How does a helical binder cover a surface that mixes aromatic rings and aliphatic side chains with charged neighbours? That is the problem posed by this site on subunit F of an archaeal V-type ATP synthase, and the candidate is a 93-residue minibinder. Every structure and outcome here comes from computation, and none is measured in an experiment.

Target sequence: MNKMAVIGDSETVLPYKAFGFMTFSTTSAECDGIIRKLMSDEEYRIIFIMEEYAEALRDVLKELRASERTFPIVIEVPGIRGSKGNGQEKIKKIVERAVGMDIFSKED

Starting binder: NKPLSKPAKQAYILIAPVAALIIAIKKLVDKKLDPAEVFLKMLKKPVKKLKKIYKKVEKETKGKVDPELEKLYKKVLKAAKKVEKEVKKAASQ

Computed backbone of the complex, before any changes:
Amino acid sequence: MNKMAVIGDSETVLPYKAFGFMTFSTTSAECDGIIRKLMSDEEYRIIFIMEEYAEALRDVLKELRASERTFPIVIEVPGIRGSKGNGQEKIKKIVERAVGMDIFSKED
Amino acid sequence: NKPLSKPAKQAYILIAPVAALIIAIKKLVDKKLDPAEVFLKMLKKPVKKLKKIYKKVEKETKGKVDPELEKLYKKVLKAAKKVEKEVKKAASQ
């Protein structure tokens, strides 16, 4: 009843599969159709998208924000390689988001 | 700049799902949404797996883990404990 999905390339989604995520290995060209199907399924509470696909999903995300729906909550996650092969740096960034320190405009 | 071992690379990779779940649970708690406890329970397996892999890294490095990996590991575990407290606090209201 409470499902999570992750949409990304095959390498990015693989680590999530073992932990109860519904994984969707796809491309930037195909991801729009996939997320629209997931949005029609009320069981999906959280959808993770590989940040490299965010531009391709811009319109559907605008529609979601305008819809005033509580669910799904869409969260960007880093691609495992990153946009410039900087996957470890991207992992540092998601940890900082999880800690909550990225939301401050000034340190402390 | 030494190349990371396979267990160290695996630990880096496993940090992402743990961090993603923490972010999701935090958003659910901040918005006072019911599923937070369900997703908190789902966090247990990834955290356990990450700890297991990290122990392999500690053993192979004789306790001298790459400083950046060690920093990230400690941060994400601390964040997991914090979000658990936030979920339990919200559930008691």

Each mutant is made from, and compared with, the best design so far, called the parent. Mutations are always in the binder.

In helix 1, binder L28 rests on target F71 and I73. Could L to M at position 28 cost the binder some of its grip?

Result: No, the predicted grip tightens, and this mutant becomes the parent. M28 keeps target I73 and trades F71 for I46, while binder K26 gains a hydrogen bond to the backbone of target A98. The unbranched, flexible methionine probably reaches the target's strands more easily.

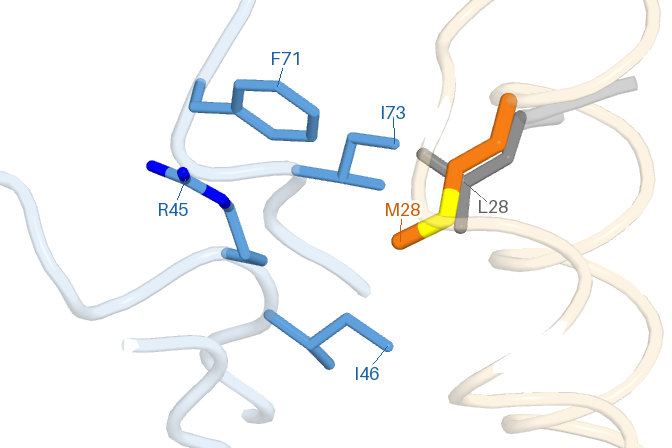
L to M at position 28, with the old side chain gray, the new one orange, and target R45, I46, F71 and I73 blue. The close-ups each come from a single predicted structure, whose polar contacts are dashed; only those that persist from model to model count as bonds in the text.

Binder L21 touches target F21 and F48, while in helix 2, P35 meets target F71 and P46 meets target F19. True or false: combining L to M at position 21, P to Q at position 35 and P to L at position 46 changes binding very little?

Result: False; predicted binding improves, and all three mutations carry forward. M21 exchanges target F48 for I46, Q35 and L46 keep their predecessors' partners, and binder K75 gains a salt bridge with target E96. Removing prolines may steady helix 2, but no single mutation can be credited.

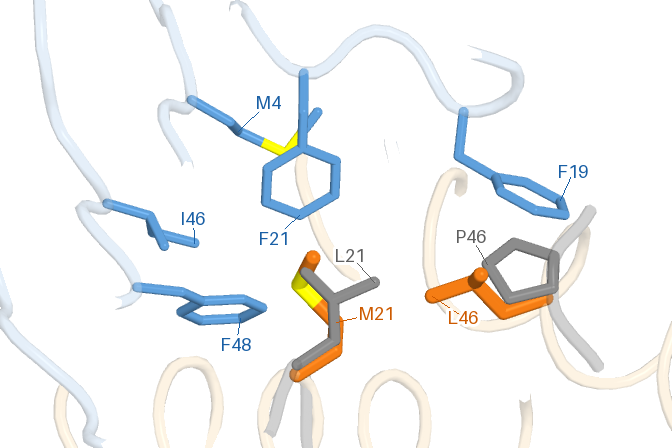
L to M at position 21 and P to L at position 46, with target F19, F21, I46 and F48.

Binder D30 has no lasting contact with the target. Is D to K at position 30 predicted to be an improvement on the parent?

Result: No, the two are roughly equal, so the parent stays. K30 and binder E86 both reach target I103, but contact with this loop apparently adds little.

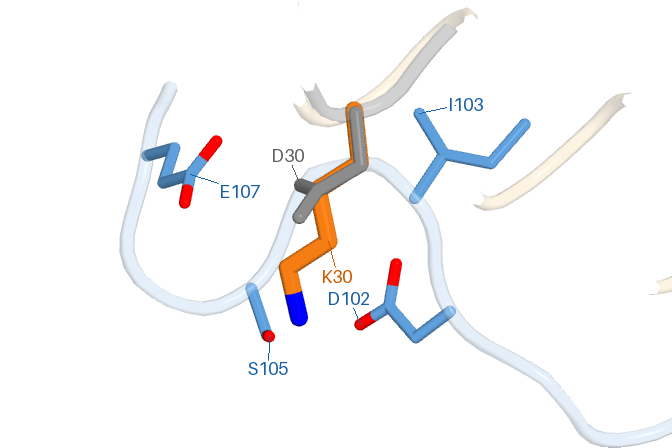
D to K at position 30, with target D102, I103, S105 and E107.

Binder P17 lies against target Y16, and binder A20 against target F48. Is P to Y at position 17, together with A to W at position 20, worth making?

Result: Probably not; binding is predicted to fall sharply, and both are dropped. Y17 and W20 hydrogen-bond to the target backbone at E11 and P78 respectively, but the binder shifts, and its I13, L14 and I15 lose contacts. The large rings plausibly push helix 1 out of place.

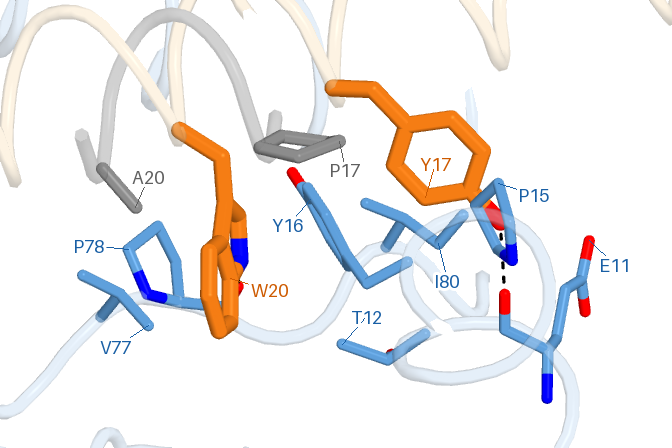
P to Y at position 17 and A to W at position 20, with target E11, Y16, V77 and P78.

In helix 3, binder L72 touches target K92 and V95, binder A79 grazes target A98 and V99, and binder K89 has no regular partner. Do L to W at position 72, A to V at position 79 and K to A at position 89 make a weaker binder?

Result: Not weaker, just equivalent in the prediction, so none is kept. W72 adds target I91 and E96, and V79 settles on target V99, while binder K75 loses target V95. Extra bulk on this helix seems tolerated but unrewarded.

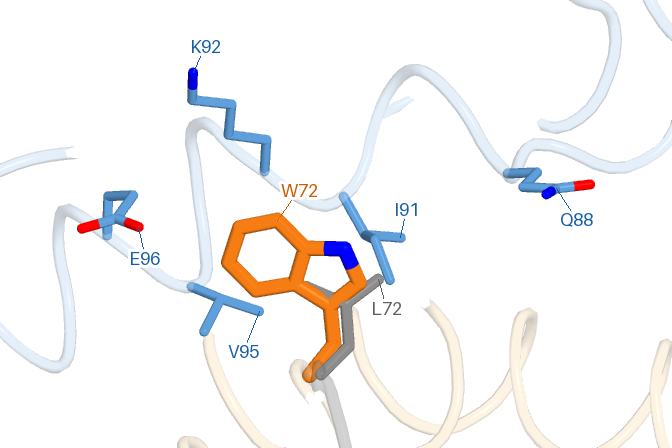
L to W at position 72, with target I91, K92, V95 and E96.

Binder M21 sits against target F21 and I46, binder K26 hydrogen-bonds to the target backbone at A98 and touches M101, and binder loop residue L33 meets target T70 and F71. What would you anticipate from M to Y at position 21, K to L at position 26 and L to T at position 33?

Result: A steep decline in predicted binding, so the parent stands. Y21 adds target M4 and T33 keeps the same partners, but L26 retains only target M101. Leucine's side chain cannot donate lysine's hydrogen bond, a possible cause, although the other mutations may share the blame.

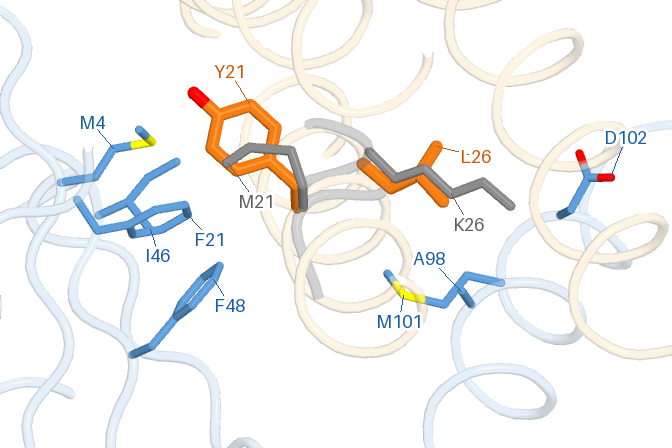
M to Y at position 21 and K to L at position 26, with target M4, F21, I46, A98 and M101.

Binder A19 nestles against target I94 and V95, and binder K75 touches target V95 and pairs with E96. Could A to Q at position 19 and K to E at position 75 loosen the binder's grip?

Result: Yes, the modelled grip loosens greatly, and neither is kept. Both new residues lack stable contacts, and the binder moves. Glutamine may be too long and polar for this hydrophobic spot, and glutamate may repel target E96.

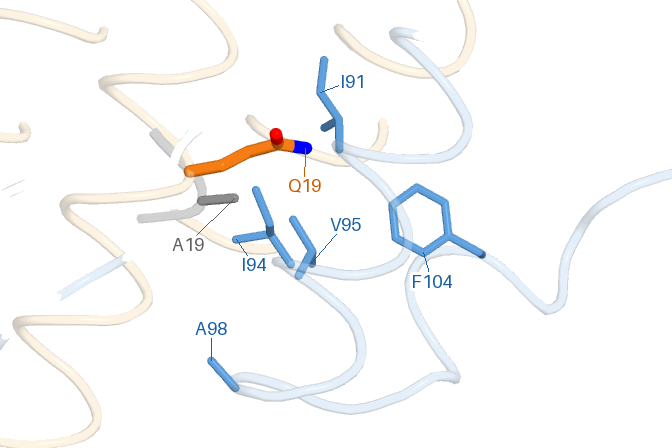
A to Q at position 19, with target I91, I94, V95 and A98.

Binder A20 faces target F48, while binder D30 remains unengaged. True or false: A to H at position 20 with D to E at position 30 leaves binding much as it is?

Result: False; computed binding deteriorates badly, and the parent remains. H20 hydrogen-bonds to target Y16 and the backbone of P78, and E30 brushes target I103, but binder I13, A16 and I23 lose contacts. The new bonds probably cannot repay the disturbed packing.

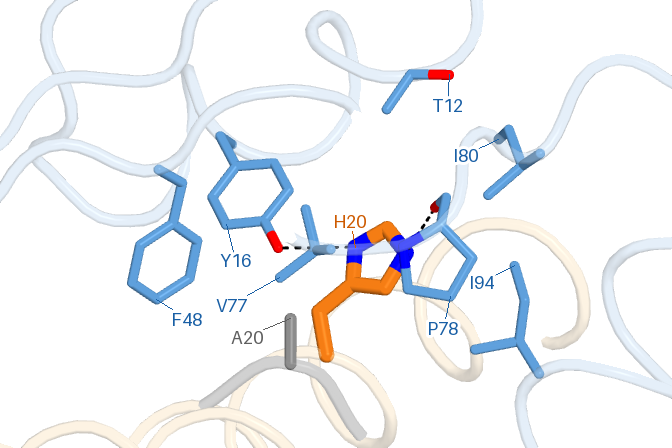
A to H at position 20, with target Y16, F48, V77, P78 and I94.

Binder N1 has no settled partner, and binder A16 touches target P78. Is the mutant with N to S at position 1 and A to K at position 16 predicted to improve on the parent?

Result: No, it is a step backward and is set aside. S1 stays unengaged, and K16 reaches target I91 as well as P78, while binder Y12 loses target Q88 and binder I15 loses target I91. The long lysine may crowd its neighbours or put a charge in nonpolar surroundings.

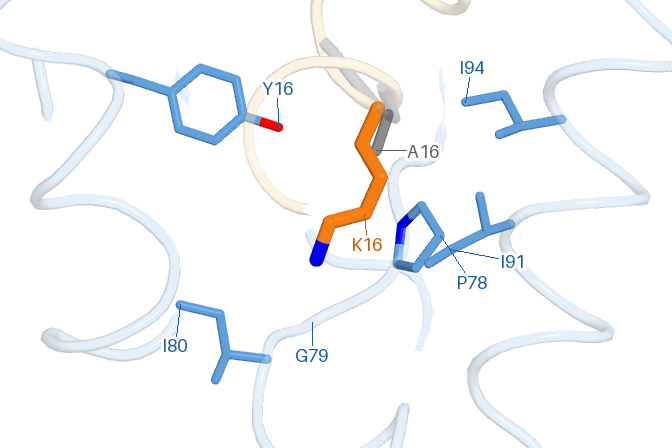
A to K at position 16, with target P78, I80 and I91.

Binder L72 leans on target K92 and V95, whereas binder A90 has no consistent contact. Are L to V at position 72 and A to F at position 90 worth it?

Result: Not for binding; no change is expected, and the parent is retained. V72 keeps only target K92, and F90 finds no partner. Binder V76 picks up target V95, which may compensate for the shorter side chain.

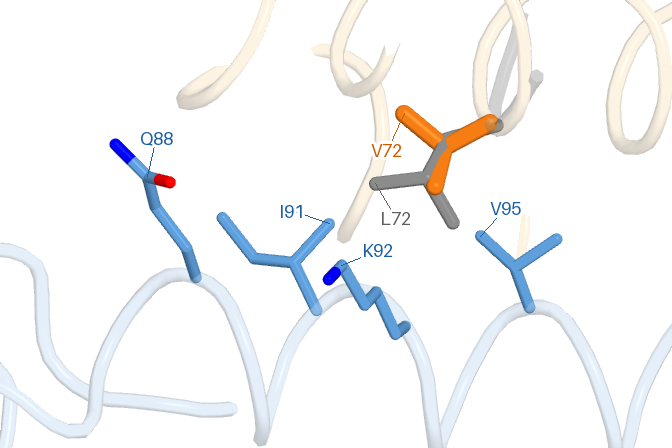
L to V at position 72, with target K92 and V95.

Binder Q35 touches target F71, and binder D30 is still free. Do D to K at position 30 and Q to V at position 35 make this a weaker binder?

Result: Not weaker, just equivalent as modelled, so neither carries forward. V35 keeps target F71, and K30 lies along target S105, K106 and E107, hydrogen-bonding to the backbone of E107. This tail may be too mobile to offer much, and binder K75 meanwhile loses its salt bridge.

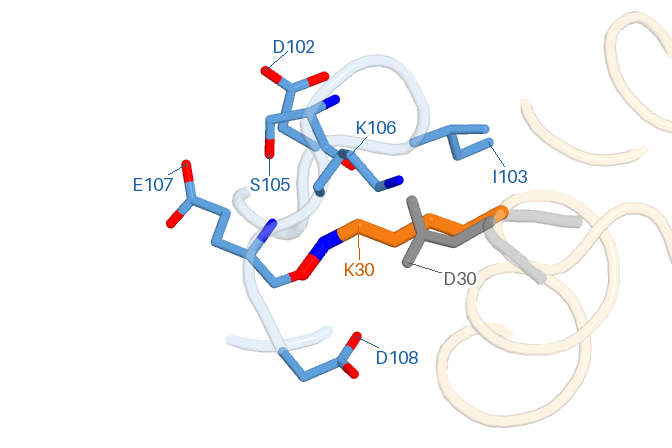
D to K at position 30, with target S105, K106, E107 and D108.

Binder I23 sits among target I75, R97, A98 and M101, and binder Q35 adjoins target F71. If you try I to K at position 23 and Q to E at position 35, what outcome would you anticipate?

Result: A large predicted decline, and both are discarded. E35 still meets target F71, but K23 forms a salt bridge with target D102 and a hydrogen bond to the backbone of A98, and the binder is displaced. These polar links probably cannot replace a hydrophobic side chain bridging the target's strand and helix.

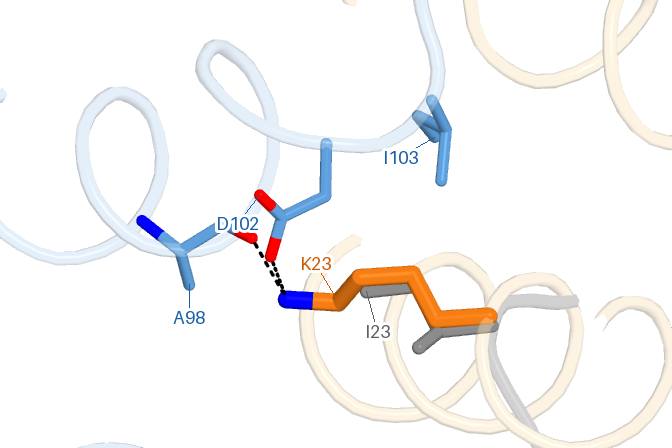
I to K at position 23, with the old binder laid onto the new pose beside target A98, D102 and I103.

Binder E86, in helix 3, makes no persistent contact in the parent. Could E to L at position 86 cost the binder some grip?

Result: No, the predicted grip stays as before, and so does the parent. L86 also fails to engage the target, which likely explains why removing the charge matters so little.

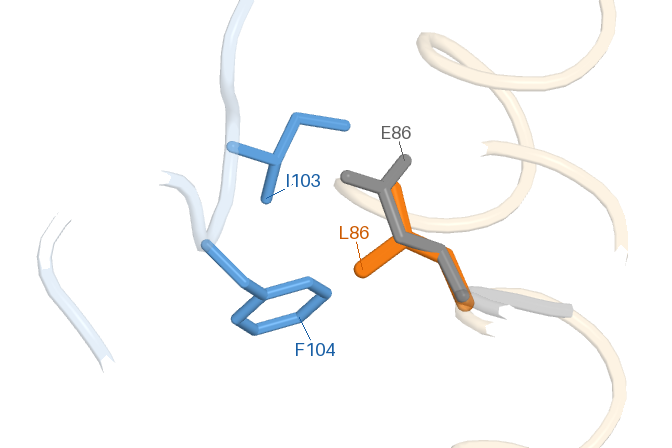
E to L at position 86, with target I103 and F104.

Binder P17 contacts target Y16, while binder D30 lacks a partner. True or false: P to I at position 17 with D to K at position 30 changes binding very little?

Result: False; predicted binding improves, and this mutant becomes the parent. I17 keeps target Y16, and K30 only skims target I103, S105, K106 and D108. Since K30 alone makes no clear difference, I17 is the likely source of the gain. The contacts do not show why, though replacing proline restores a backbone hydrogen-bond donor within helix 1.

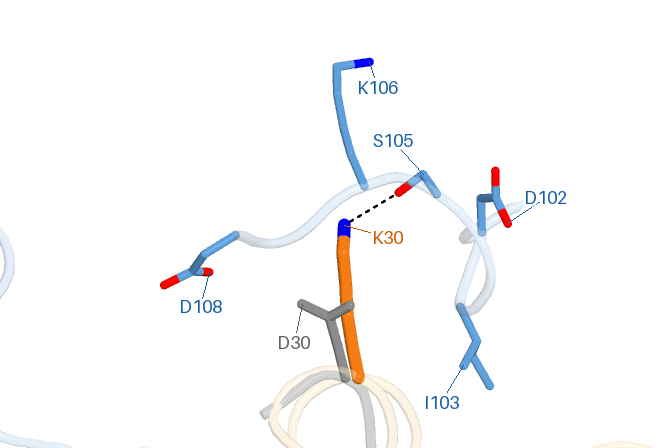
D to K at position 30, with target I103, S105, K106 and D108.

Binder I17 now rests on target Y16, and binder K45 lightly touches target F19. Do I to L at position 17 and K to R at position 45 give a predicted improvement?

Result: No, a step backward, so the parent holds. L17 spreads over target Y16, F19, F21 and F48, but binder M21 loses target F21, and R45 has no firm contact. Leucine's different branching may intrude on M21, though the arginine's effect cannot be separated.

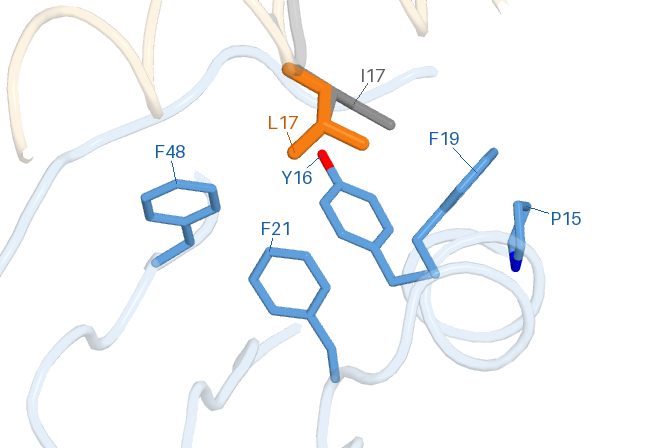
I to L at position 17, with target Y16, F19, F21 and F48.

The methyl group of binder A20 meets the ring of target F48. Is A to F at position 20 worth making?

Result: Probably not; binding is predicted to fall steeply, and the mutation is rejected. F20 touches target F48, I75, V77 and I94, yet binder I13, A16 and M21 each lose a partner. With tryptophan and histidine also present in much poorer mutants, this lone mutation suggests that a ring here props helix 1 away from the target.

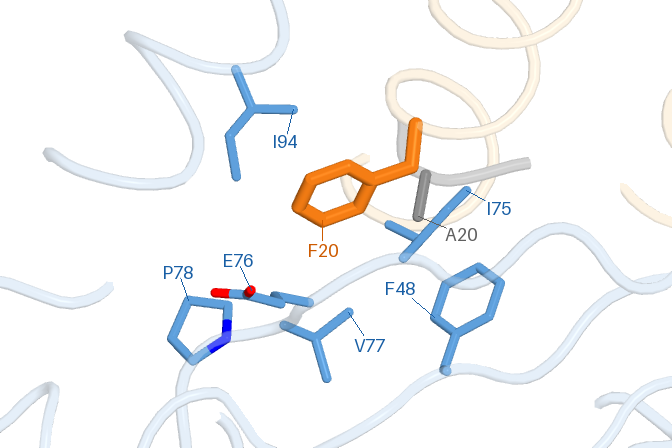
A to F at position 20, with target F48, I75, V77 and I94.

The best design overall carries I17, M21, M28, K30, Q35 and L46, and is predicted to bind far better than the start, with a confidently modelled interface.

Final binder: NKPLSKPAKQAYILIAIVAAMIIAIKKMVKKKLDQAEVFLKMLKKLVKKLKKIYKKVEKETKGKVDPELEKLYKKVLKAAKKVEKEVKKAASQ

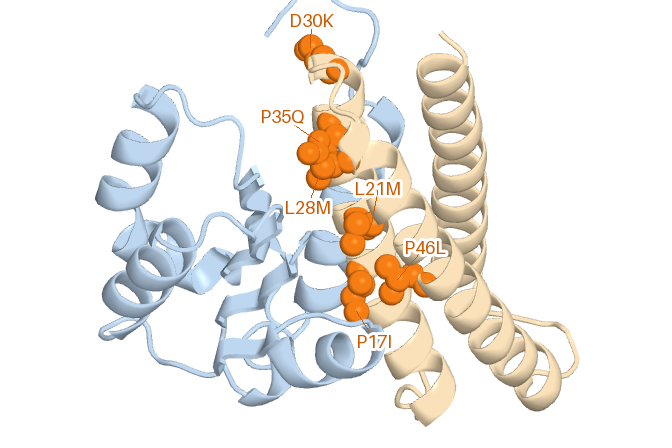
The whole final complex, with the target pale blue, the binder pale orange and the side chains that differ from the start as orange spheres.

The predictions favor a closely seated, mostly hydrophobic helix 1. They prefer alanine at binder positions 16, 19 and 20, facing target P78, I94 and F48 respectively, with the clearest evidence at 20. Around these they favor isoleucine at 17 and 23 and flexible methionine at 28, and perhaps at 21, both against target I46. Lysine at 26 appears useful for hydrogen bonds to the target backbone at A98, V99 and M101.

Helix 2 supports the interface, with binder F39, M42 and L46 covering target M4 and F19. Helix 3 meets target V95 through binder L72 and K75; position 72 accepts smaller or larger hydrophobic side chains, while an acidic residue at 75 looks risky. Changes at binder positions 30, 86, 89 and 90 offer little predicted benefit. Above all, the predictions argue against rings at position 20 and long polar or charged side chains at 16, 19 and 23, because any new contacts there tend to come at the expense of the fit along helix 1.